# Shaping an antibody against PqqD

The target is coenzyme PQQ synthesis protein D (PqqD) from Sphingomonadaceae: MTLIESSVMDLATTICRNPEIMFTELGDKTMTMNIETGNYHELNSIGSAIWREIEQPVQIDLLRDRLCNRYDVSPEQCLSEMSDFLTELSALQMVVVGKEPTGN

The starting binder is an antibody Fv: VH: EVQLVESGGGLVRPGRSLRLSCTVSGFTFSNYRMSWVRQAPGKGLEWISFIRSKSAGGTKEYAASVKGRFTISRDDSKNIAYLQMNSLKTEDTAVYYCTRSLSMFRVSSNNENTDVWGQGTTVTVSS VL: DIQMTQSPSSLSASVGDRVTITCRTSQDISDNLAWYQQKPGKAPKLLIFDASTLQTGVPSRFSGSGSGTVFTLTISSLQPEDFAAYYCQQYISRFRTFGQGTRLEIK

Backbone model:
């Protein structure tokens, strides 16, 4: 099977929360604060579902499959949307990327 | 200053082609997905296409009304999004806007303006 | 294809009135719903995204609520500049469909 290479993240990459990020849930949404920068960020309801799933390290392919089952979207659409989101969270230092697989 | 400027509209006959451009400045274009939205005279807004950021794989989506006839693309080195419109029909007559697309998963930044639209370019398809 | 139905299609109201516009969707879109305002000859302007989050610079008299399949845009006290067309849009699916629009006119 030929994997579709992401310019951002491999399916075997793990993602988890940065433990230094403070957060609170406001209904279905999440408000986060980066103590070092003083910045606040709000996650929409579906983004908050991701946030709840990554308390512990989780592989991208498993995370994609959980979301696809929940929202009846294609795996390709889900991966594309999720990759963009997780890249943004990484740039905001809200998540930690696990060790990359060999041959990344 | 964030700007989107559409160009390439005009009067064309049915069956002909036209290419629209959306020139972007004031933000990191490569990080954003871009949409084309059109509005026929006296009608509502119709989403027609978007292209995802390079980091999301650069994937493209089309409304059924234009699929197979229109092609969206981007040149991140020039900060331009394109809409190639082939086999134009009279019902394609509209003002065409480019805009940044909203995402299924969103994180809202405290100082970022998420709403950016161009002024539109008019395409008239008539014999 | 997610069908987006706005009600009412048009509405007459006076300055100072409270107005509610409803958007119904054919399937669950979570909070992936935006509201736009459009004045004649102008590009649309984003008012609300993620169902209830106010876009930067939009007056607090605008509010959004709802989740799933029913959403509302409320203007608590109409101002002269609020007479415009209003559109909802979903962005959960690859097809980012708009509602048919609601025209808000001066009474």
């Amino acid at each position: 099977m030929t994997l579709i290479e992401s310019s951002v993240m491999d399916l075997a990459t793990t993602i988890c929360r940065n433990p230094e990020i403070m957060f609170t849930e406001l209904g279905d949404k999440t408000m986060t604060m980066n103590i070092e920068t003083g910045n606040y960020h709000e996650l929409n309801s579906i983004g908050s579902a991701i946030w709840r799933e990554i308390e512990q390290p989780v592989q991208i392919d498993l995370l994609r499959d959980r979301l696809c089952n929940r929202y009846d979207v294609s795996p390709e659409q889900c991966l594309s949307e999720m990759s963009d989101f997780l890249t943004e969270l990484s740039a905001l230092q809200m998540v930690v990327v696990g060790k990359e697989p060999t041959g990344n | 200053e964030v700007q989107l400027v559409e160009s390439g509209g005009g009067l064309v006959r049915p069956g002909r082609s036209l290419r629209l451009s959306c020139t972007v400045s004031g933000f990191t274009f490569s990080n954003y997905r871009m949409s084309w939205v059109r509005q026929a005279p006296g009608k509502g807004l119709e989403w027609i296409s978007f292209i995802r950021s390079k980091s999301a794989g650069g994937t493209k989506e089309y409304a059924a009304s234009v699929k197979g006839r229109f092609t969206i693309s981007r040149d991140d080195s020039k900060n331009i999004a394109y809409l190639q419109m082939n086999s134009l029909k009279t019902e394609d007559t509209a003002v065409y806007y480019c805009t940044r697309s909203l995402s299924m998963f969103r994180v809202s930044s405290n100082n970022e303006n998420t709403d950016v639209w161009g002024q539109g370019t008019t395409v008239t398809v008539s014999s | 294809d997610i069908q987006m139905t706005q009600s009412p299609s048009s509405l007459s109201a006076s300055v100072g009135d409270r107005v509610t516009i409803t958007c119904r969707t054919s399937q669950d879109i979570s909070d992936n719903l935006a509201w736009y305002q459009q004045k004649p000859g102008k590009a649309p302007k984003l008012l609300i995204f993620d169902a209830s989050t106010l876009q930067t610079g939009v007056p607090s008299r605008f509010s959004g609520s709802g989740s799933g399949t029913v959403f509302t845009l409320t203007i608590s006290s109409l101002q002269p500049e609020d007479f415009a067309a209003y559109y909802c849009q979903q962005y959960i699916s690859r097809f980012r469909t708009f509602g048919q629009g609601t025209r808000l006119e001066i009474k």

The target site combines a hydrophobic patch (Ile46, Ile50, Leu67, Met82, Phe85, Leu89, Leu92), an acidic helix face (Glu81, Asp84, Glu88), and a strand and turn from His41 to Ser45, near Lys29. Numbering is sequential along each chain, with no antibody scheme applied.

Every structure and outcome here comes from computer prediction, and nothing is measured in an experiment. Each trial mutates the template, meaning the best design so far, and is compared with it.

## Trial 1

Q: What do heavy-chain S109K and light-chain S52D do together?

A: They are predicted to boost binding, and both enter the template. In CDR-H3, Lys109 rests against target His41, which serine only grazed. In CDR-L2, Asp52 turns a hydrogen bond with target Lys29 into a salt bridge. Light-chain Asp28 also pairs with target Arg70. Either mutation could be responsible.

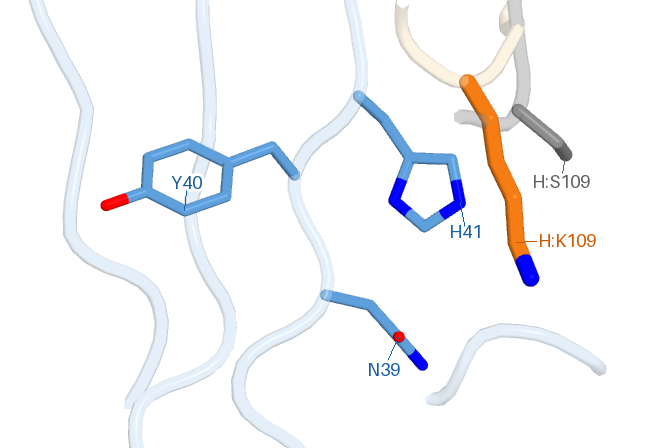
Heavy-chain S109K near target Asn39, Tyr40 and His41, with the old side chain gray, the new one orange and target residues blue. Only one of the repeated predictions is pictured each time, with dashes for its possible hydrogen bonds; the text follows the consensus of the predictions, so the two can differ.

## Trial 2

Q: How does heavy-chain R33F, in CDR-H1, fare?

A: The design is predicted to bind more tightly, so Phe33 is kept. Arginine formed salt bridges with target Glu81 and Asp84, whereas the ring lies against both. Heavy-chain Arg52 and Ser55 gain contacts on that helix, though the bridge to target Arg70 goes. A close fit may matter more here than another charge pair.

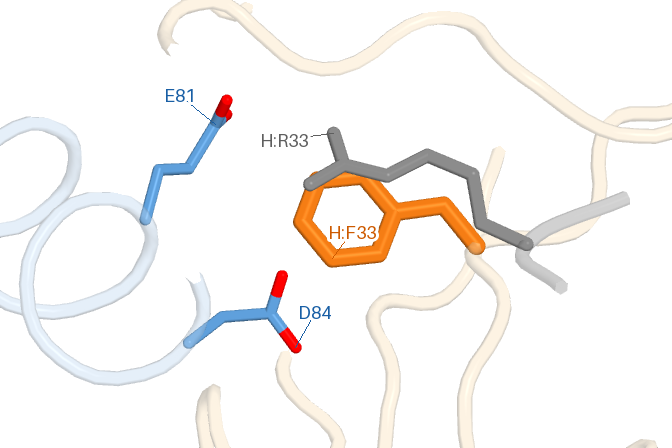
Heavy-chain R33F with target Glu81 and Asp84.

## Trial 3

Q: What follows from light-chain N32R in CDR-L1?

A: Predicted binding is much weaker, and the template stands. Asn32 hydrogen-bonds to target Asn44, but arginine reaches Ser45 and Ile46 instead. Neighboring light-chain Asp31 loses its bond to the target Ser45 backbone, suggesting that the long side chain upsets a compact polar network.

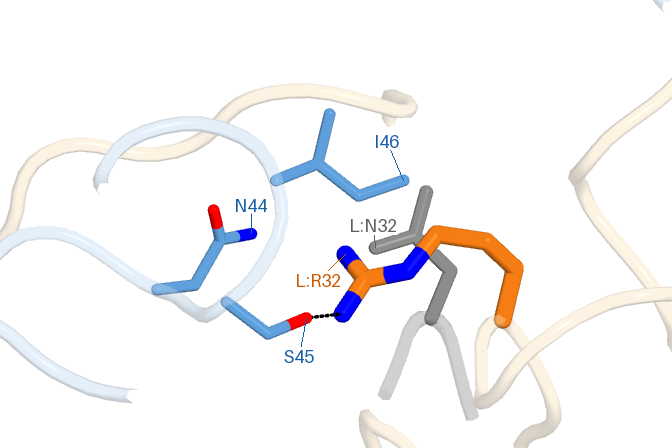
Light-chain N32R with target Asn44, Ser45 and Ile46.

## Trial 4

Q: What if heavy-chain R52H is paired with light-chain D50N?

A: The pair is predicted to diminish binding sharply and is dropped. In CDR-H2, His52 touches target Gln77 and gives up arginine's salt bridge to Glu81. Asn50 keeps aspartate's contacts with target Lys29 and Asn44 but lacks its charge. The lost bridge is a plausible cause, though neither mutation is isolated.

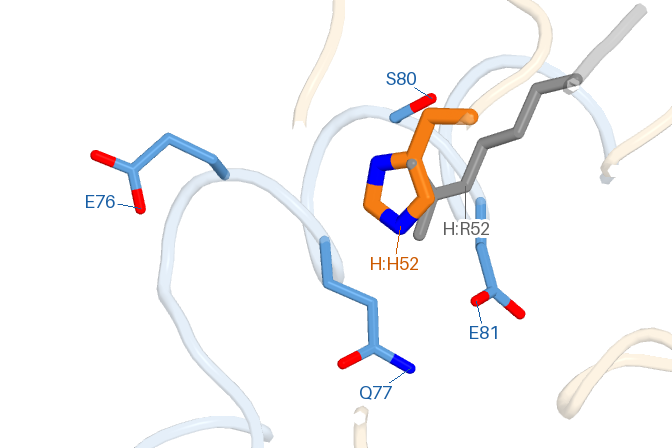
Heavy-chain R52H with target Gln77, Ser80 and Glu81.

## Trial 5

Q: What comes of heavy-chain N110R with light-chain S30F?

A: This design is predicted to bind more tightly and becomes the template. Phe30, in CDR-L1, meets target Ile46 and Tyr71 as serine did, but offers them more nonpolar surface. Arg110, in CDR-H3, only brushes target Tyr40, like asparagine before it, and Met31. The ring is the likelier contributor, but the mutations are tested only together.

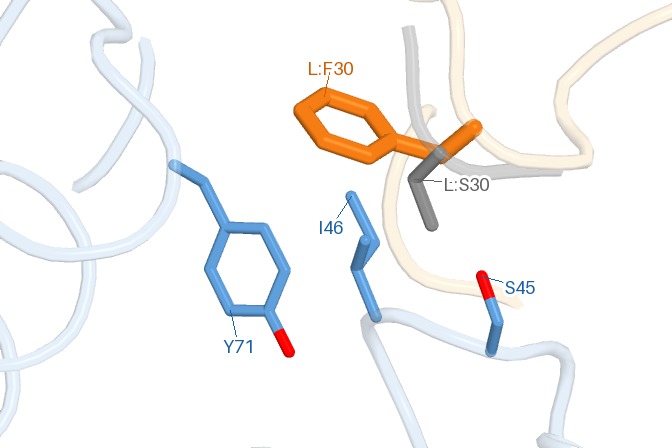
Light-chain S30F with target Ser45, Ile46 and Tyr71.

## Trial 6

Q: Does heavy-chain S108T, in CDR-H3, make a difference?

A: Predicted binding is essentially unchanged, and Ser108 stays. Both residues hydrogen-bond to target Glu42 backbone to backbone, which probably explains why an extra methyl group matters little.

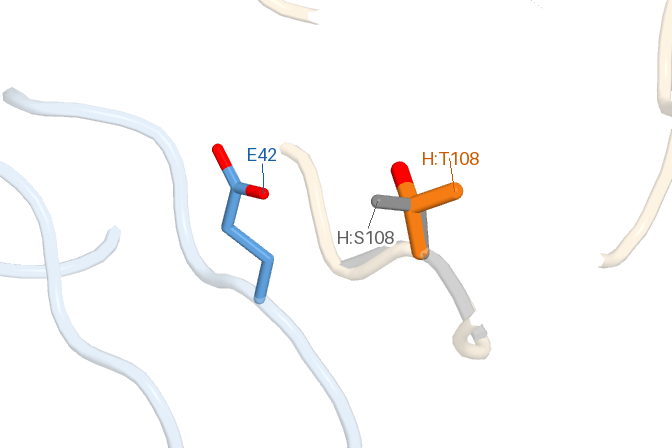
Heavy-chain S108T with target Glu42.

## Trial 7

Q: How do heavy-chain F33R and light-chain D31H fare together?

A: They are predicted to diminish binding greatly, and neither is kept. Arg33 restores the salt bridges to target Glu81 and Asp84, an arrangement already outdone by phenylalanine. Asp31 hydrogen-bonded to both the side chain and backbone of target Ser45, while histidine only skims Ser45 and Asp28. Both mutations may contribute.

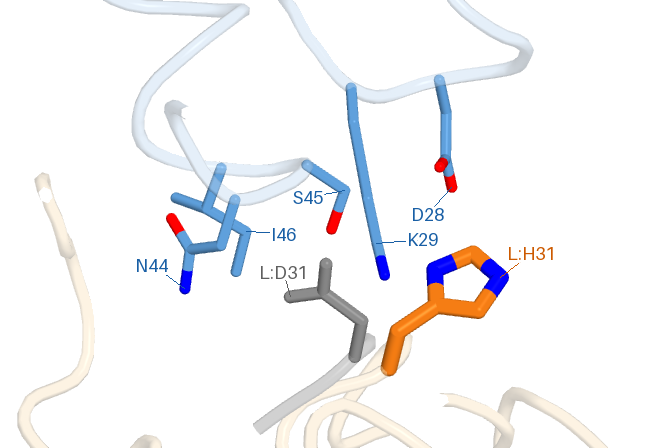
Light-chain D31H with target Asp28, Asn44 and Ser45.

## Trial 8

Q: What happens with heavy-chain K54Y/R106Y?

A: The design is predicted to bind far more weakly and is set aside. In CDR-H2, Lys54 had a backbone-mediated hydrogen bond with target Ser7, but tyrosine finds no stable partner. In CDR-H3, Tyr106 keeps the backbone pairing with target Asn44 yet loses another hydrogen bond to it. Removing positive charges near an acidic surface may also cost something.

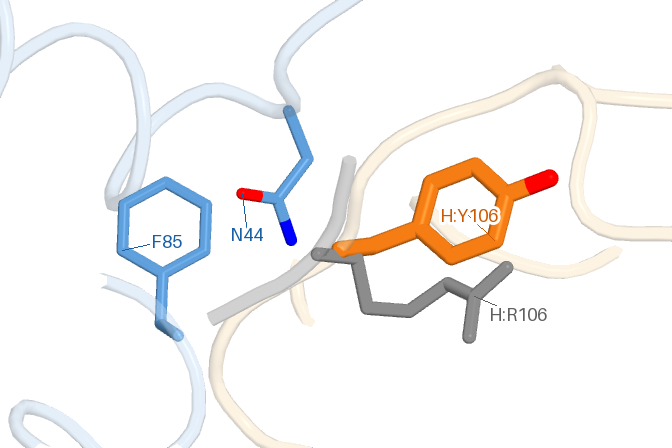
Heavy-chain R106Y with target Asn44 and Phe85.

## Trial 9

Q: What is the effect of heavy-chain F105Y in CDR-H3?

A: It is predicted to diminish binding, so Phe105 remains. Phenylalanine sits among target Ile46, Gly47, Ile50, Leu67, Glu81, Met82 and Phe85. Tyrosine adds a hydrogen bond to the target Cys78 backbone but loses Leu67. That bond apparently fails to repay the cost of burying a hydroxyl in a greasy pocket.

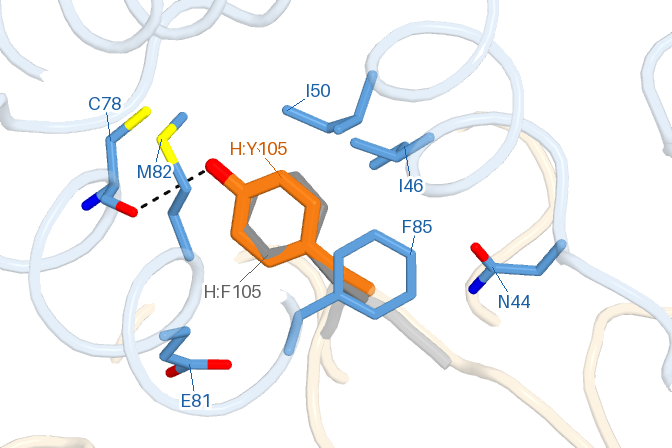
Heavy-chain F105Y with target Ile46, Ile50, Cys78, Met82 and Phe85.

## Trial 10

Q: Where does heavy-chain V107H with light-chain D31R lead?

A: Predicted binding falls steeply, leaving the template unchanged. Val107, in CDR-H3, nestles among target His41, Leu43, Phe85, Glu88, Leu89 and Leu92; histidine keeps only Glu88, adding a hydrogen bond. Arg31 trades aspartate's bonds to target Ser45 for a salt bridge with target Asp28, and approaches the like-charged Lys29. Either loss could explain the fall.

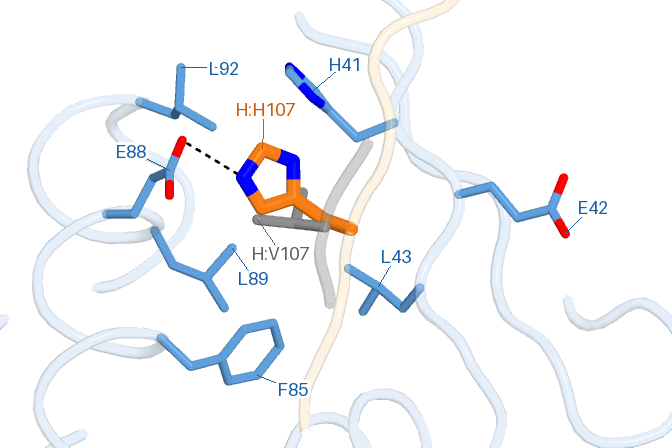
Heavy-chain V107H with target Leu43, Phe85, Glu88, Leu89 and Leu92.

## Trial 11

Q: What about heavy-chain S103E in CDR-H3?

A: The mutant is predicted to bind more weakly and is not kept. Serine scarcely reaches target Glu81, while glutamate puts a negative charge beside target Asp84. Repulsion probably outweighs the gains elsewhere, including a salt bridge from heavy-chain Lys109 to target Glu88.

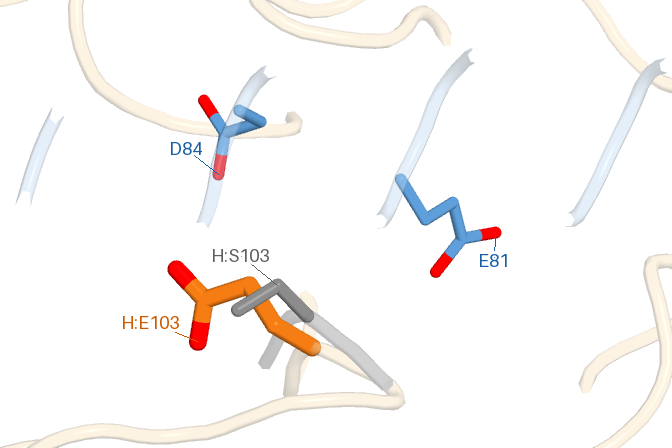
Heavy-chain S103E with target Glu81 and Asp84.

## Trial 12

Q: How does heavy-chain M104F/V107I, in CDR-H3, compare?

A: It is predicted to bind much more weakly and is discarded. Phe104 retains methionine's backbone-mediated hydrogen bonds but no longer fits against target Gln77 and Glu81. Ile107 reaches target Met94 while losing Leu89 and Leu92. Both replacements are hydrophobic, so shape may be the problem at either position.

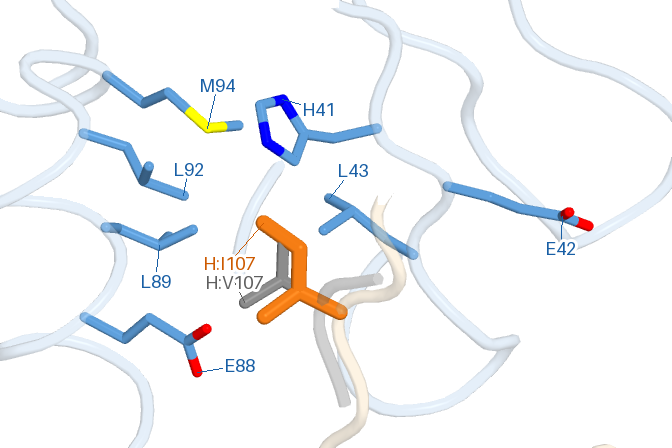
Heavy-chain V107I with target Leu43, Leu89, Leu92 and Met94.

## Trial 13

Q: What results from heavy-chain F33K/F105N?

A: The combination is predicted to diminish binding severely, and both rings stay. Lys33 forms a salt bridge with target Glu81 but leaves Asp84. Asn105 hydrogen-bonds to the target Glu81 backbone yet loses Ile46, Gly47, Leu67 and Met82. An underfilled pocket is a likely cause, though lysine may share the blame.

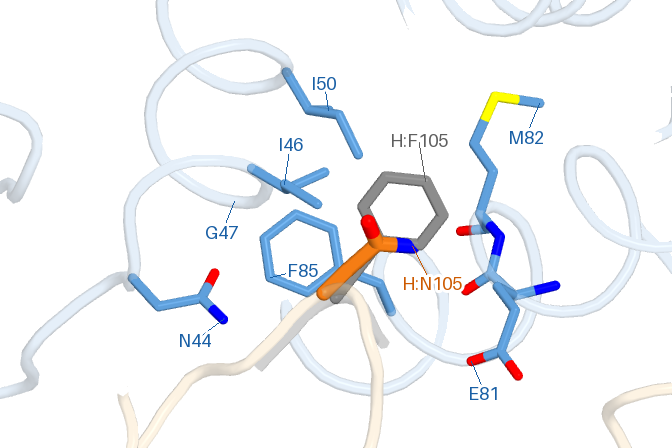
Heavy-chain F105N with target Ile46, Ile50, Glu81, Met82 and Phe85.

## Trial 14

Q: What does heavy-chain V107P do?

A: The design is predicted to bind far more weakly, so valine is retained. Of valine's target partners, proline keeps only Phe85. The antibody shifts position, and heavy-chain Phe33 leaves target Glu81 and Asp84. Proline restricts the backbone and lacks an amide hydrogen, so it may distort the loop.

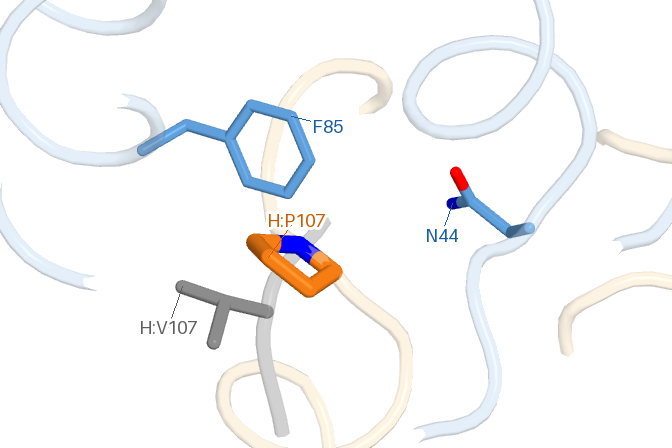
Heavy-chain V107P with target Asn44 and Phe85, the old binder overlaid on the new pose.

## Trial 15

Q: How does light-chain D50E, in CDR-L2, turn out?

A: Predicted binding drops markedly, and Asp50 stays. Glutamate preserves the charge and the contact with target Lys29, but loses the hydrogen bond to target Asn44. That bond seems to depend on the shorter side chain.

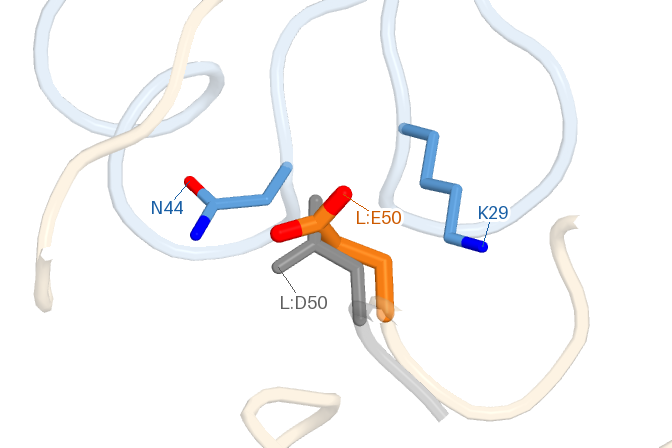
Light-chain D50E with target Lys29 and Asn44.

## Trial 16

Q: What is the outcome of heavy-chain S103Y/V107R?

A: The pair is predicted to diminish binding substantially and is left out. Tyr103, like serine, makes only glancing contact. Arg107 gains a salt bridge to target Glu88 and a hydrogen bond to His41, but loses Phe85. A charge among leucines may be costly, although tyrosine's share is unknown.

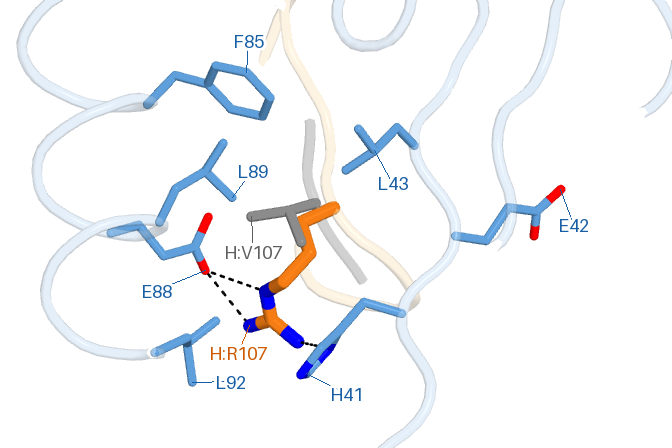
Heavy-chain V107R with target His41, Phe85, Glu88 and Leu92.

## Trial 17

Q: And what of heavy-chain F33W?

A: It is predicted to bind much more weakly, so Phe33 remains. Tryptophan still covers target Glu81 and Asp84 and adds a hydrogen bond to Asp84. However, heavy-chain Arg52 loses its salt bridge to Glu81, suggesting that the larger ring crowds it out.

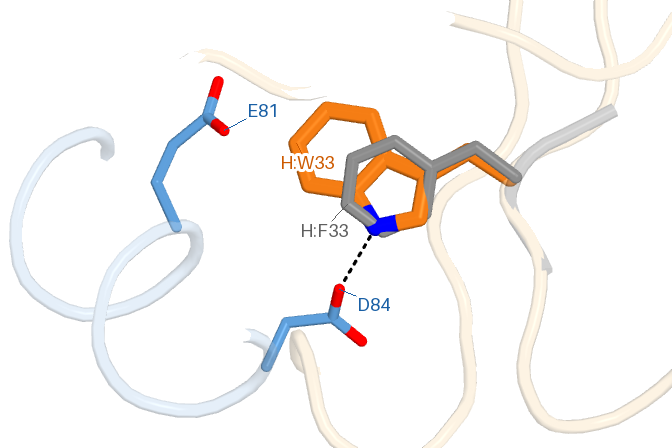
Heavy-chain F33W with target Glu81 and Asp84.

## The resulting design

The best design comes from trial 5 and carries heavy-chain R33F/S109K/N110R and light-chain S30F/S52D. It is predicted to bind far more tightly than the start, with a confidently modelled interface.

Its sequence is: VH: EVQLVESGGGLVRPGRSLRLSCTVSGFTFSNYFMSWVRQAPGKGLEWISFIRSKSAGGTKEYAASVKGRFTISRDDSKNIAYLQMNSLKTEDTAVYYCTRSLSMFRVSKRNENTDVWGQGTTVTVSS VL: DIQMTQSPSSLSASVGDRVTITCRTSQDIFDNLAWYQQKPGKAPKLLIFDADTLQTGVPSRFSGSGSGTVFTLTISSLQPEDFAAYYCQQYISRFRTFGQGTRLEIK

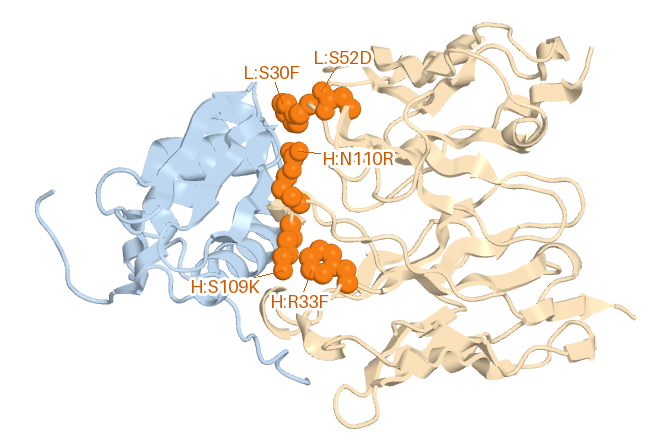
The final complex, with the target pale blue, the binder pale orange and side chains that differ from the start as orange spheres.

## What PqqD wants from a binder

The predictions favor a hydrophobic core supplied by CDR-H3: heavy-chain Phe105 in the pocket around target Ile50 and Met82, compact Val107 against target Phe85 and its neighboring leucines, and flexible Met104 alongside. Heavy-chain residues 106 and 108 pair with the target backbone, and 108 accepts serine or threonine.

On the acidic helix, they favor heavy-chain Phe33 next to Arg52, which shares target Glu81 with light-chain Arg96. Around target Asn44 and Ser45, they favor short polar side chains: light-chain Asp31, Asn32 and Asp50. Light-chain Phe30 and Asp52 and heavy-chain Lys109 and Arg110 appear helpful, but only as tested in pairs.

The same predictions argue against polar groups or proline in the hydrophobic core, an acid near target Asp84, tryptophan at heavy-chain 33, and longer side chains in the light-chain polar network. A new hydrogen bond or salt bridge seldom appears to compensate for disturbing a close fit.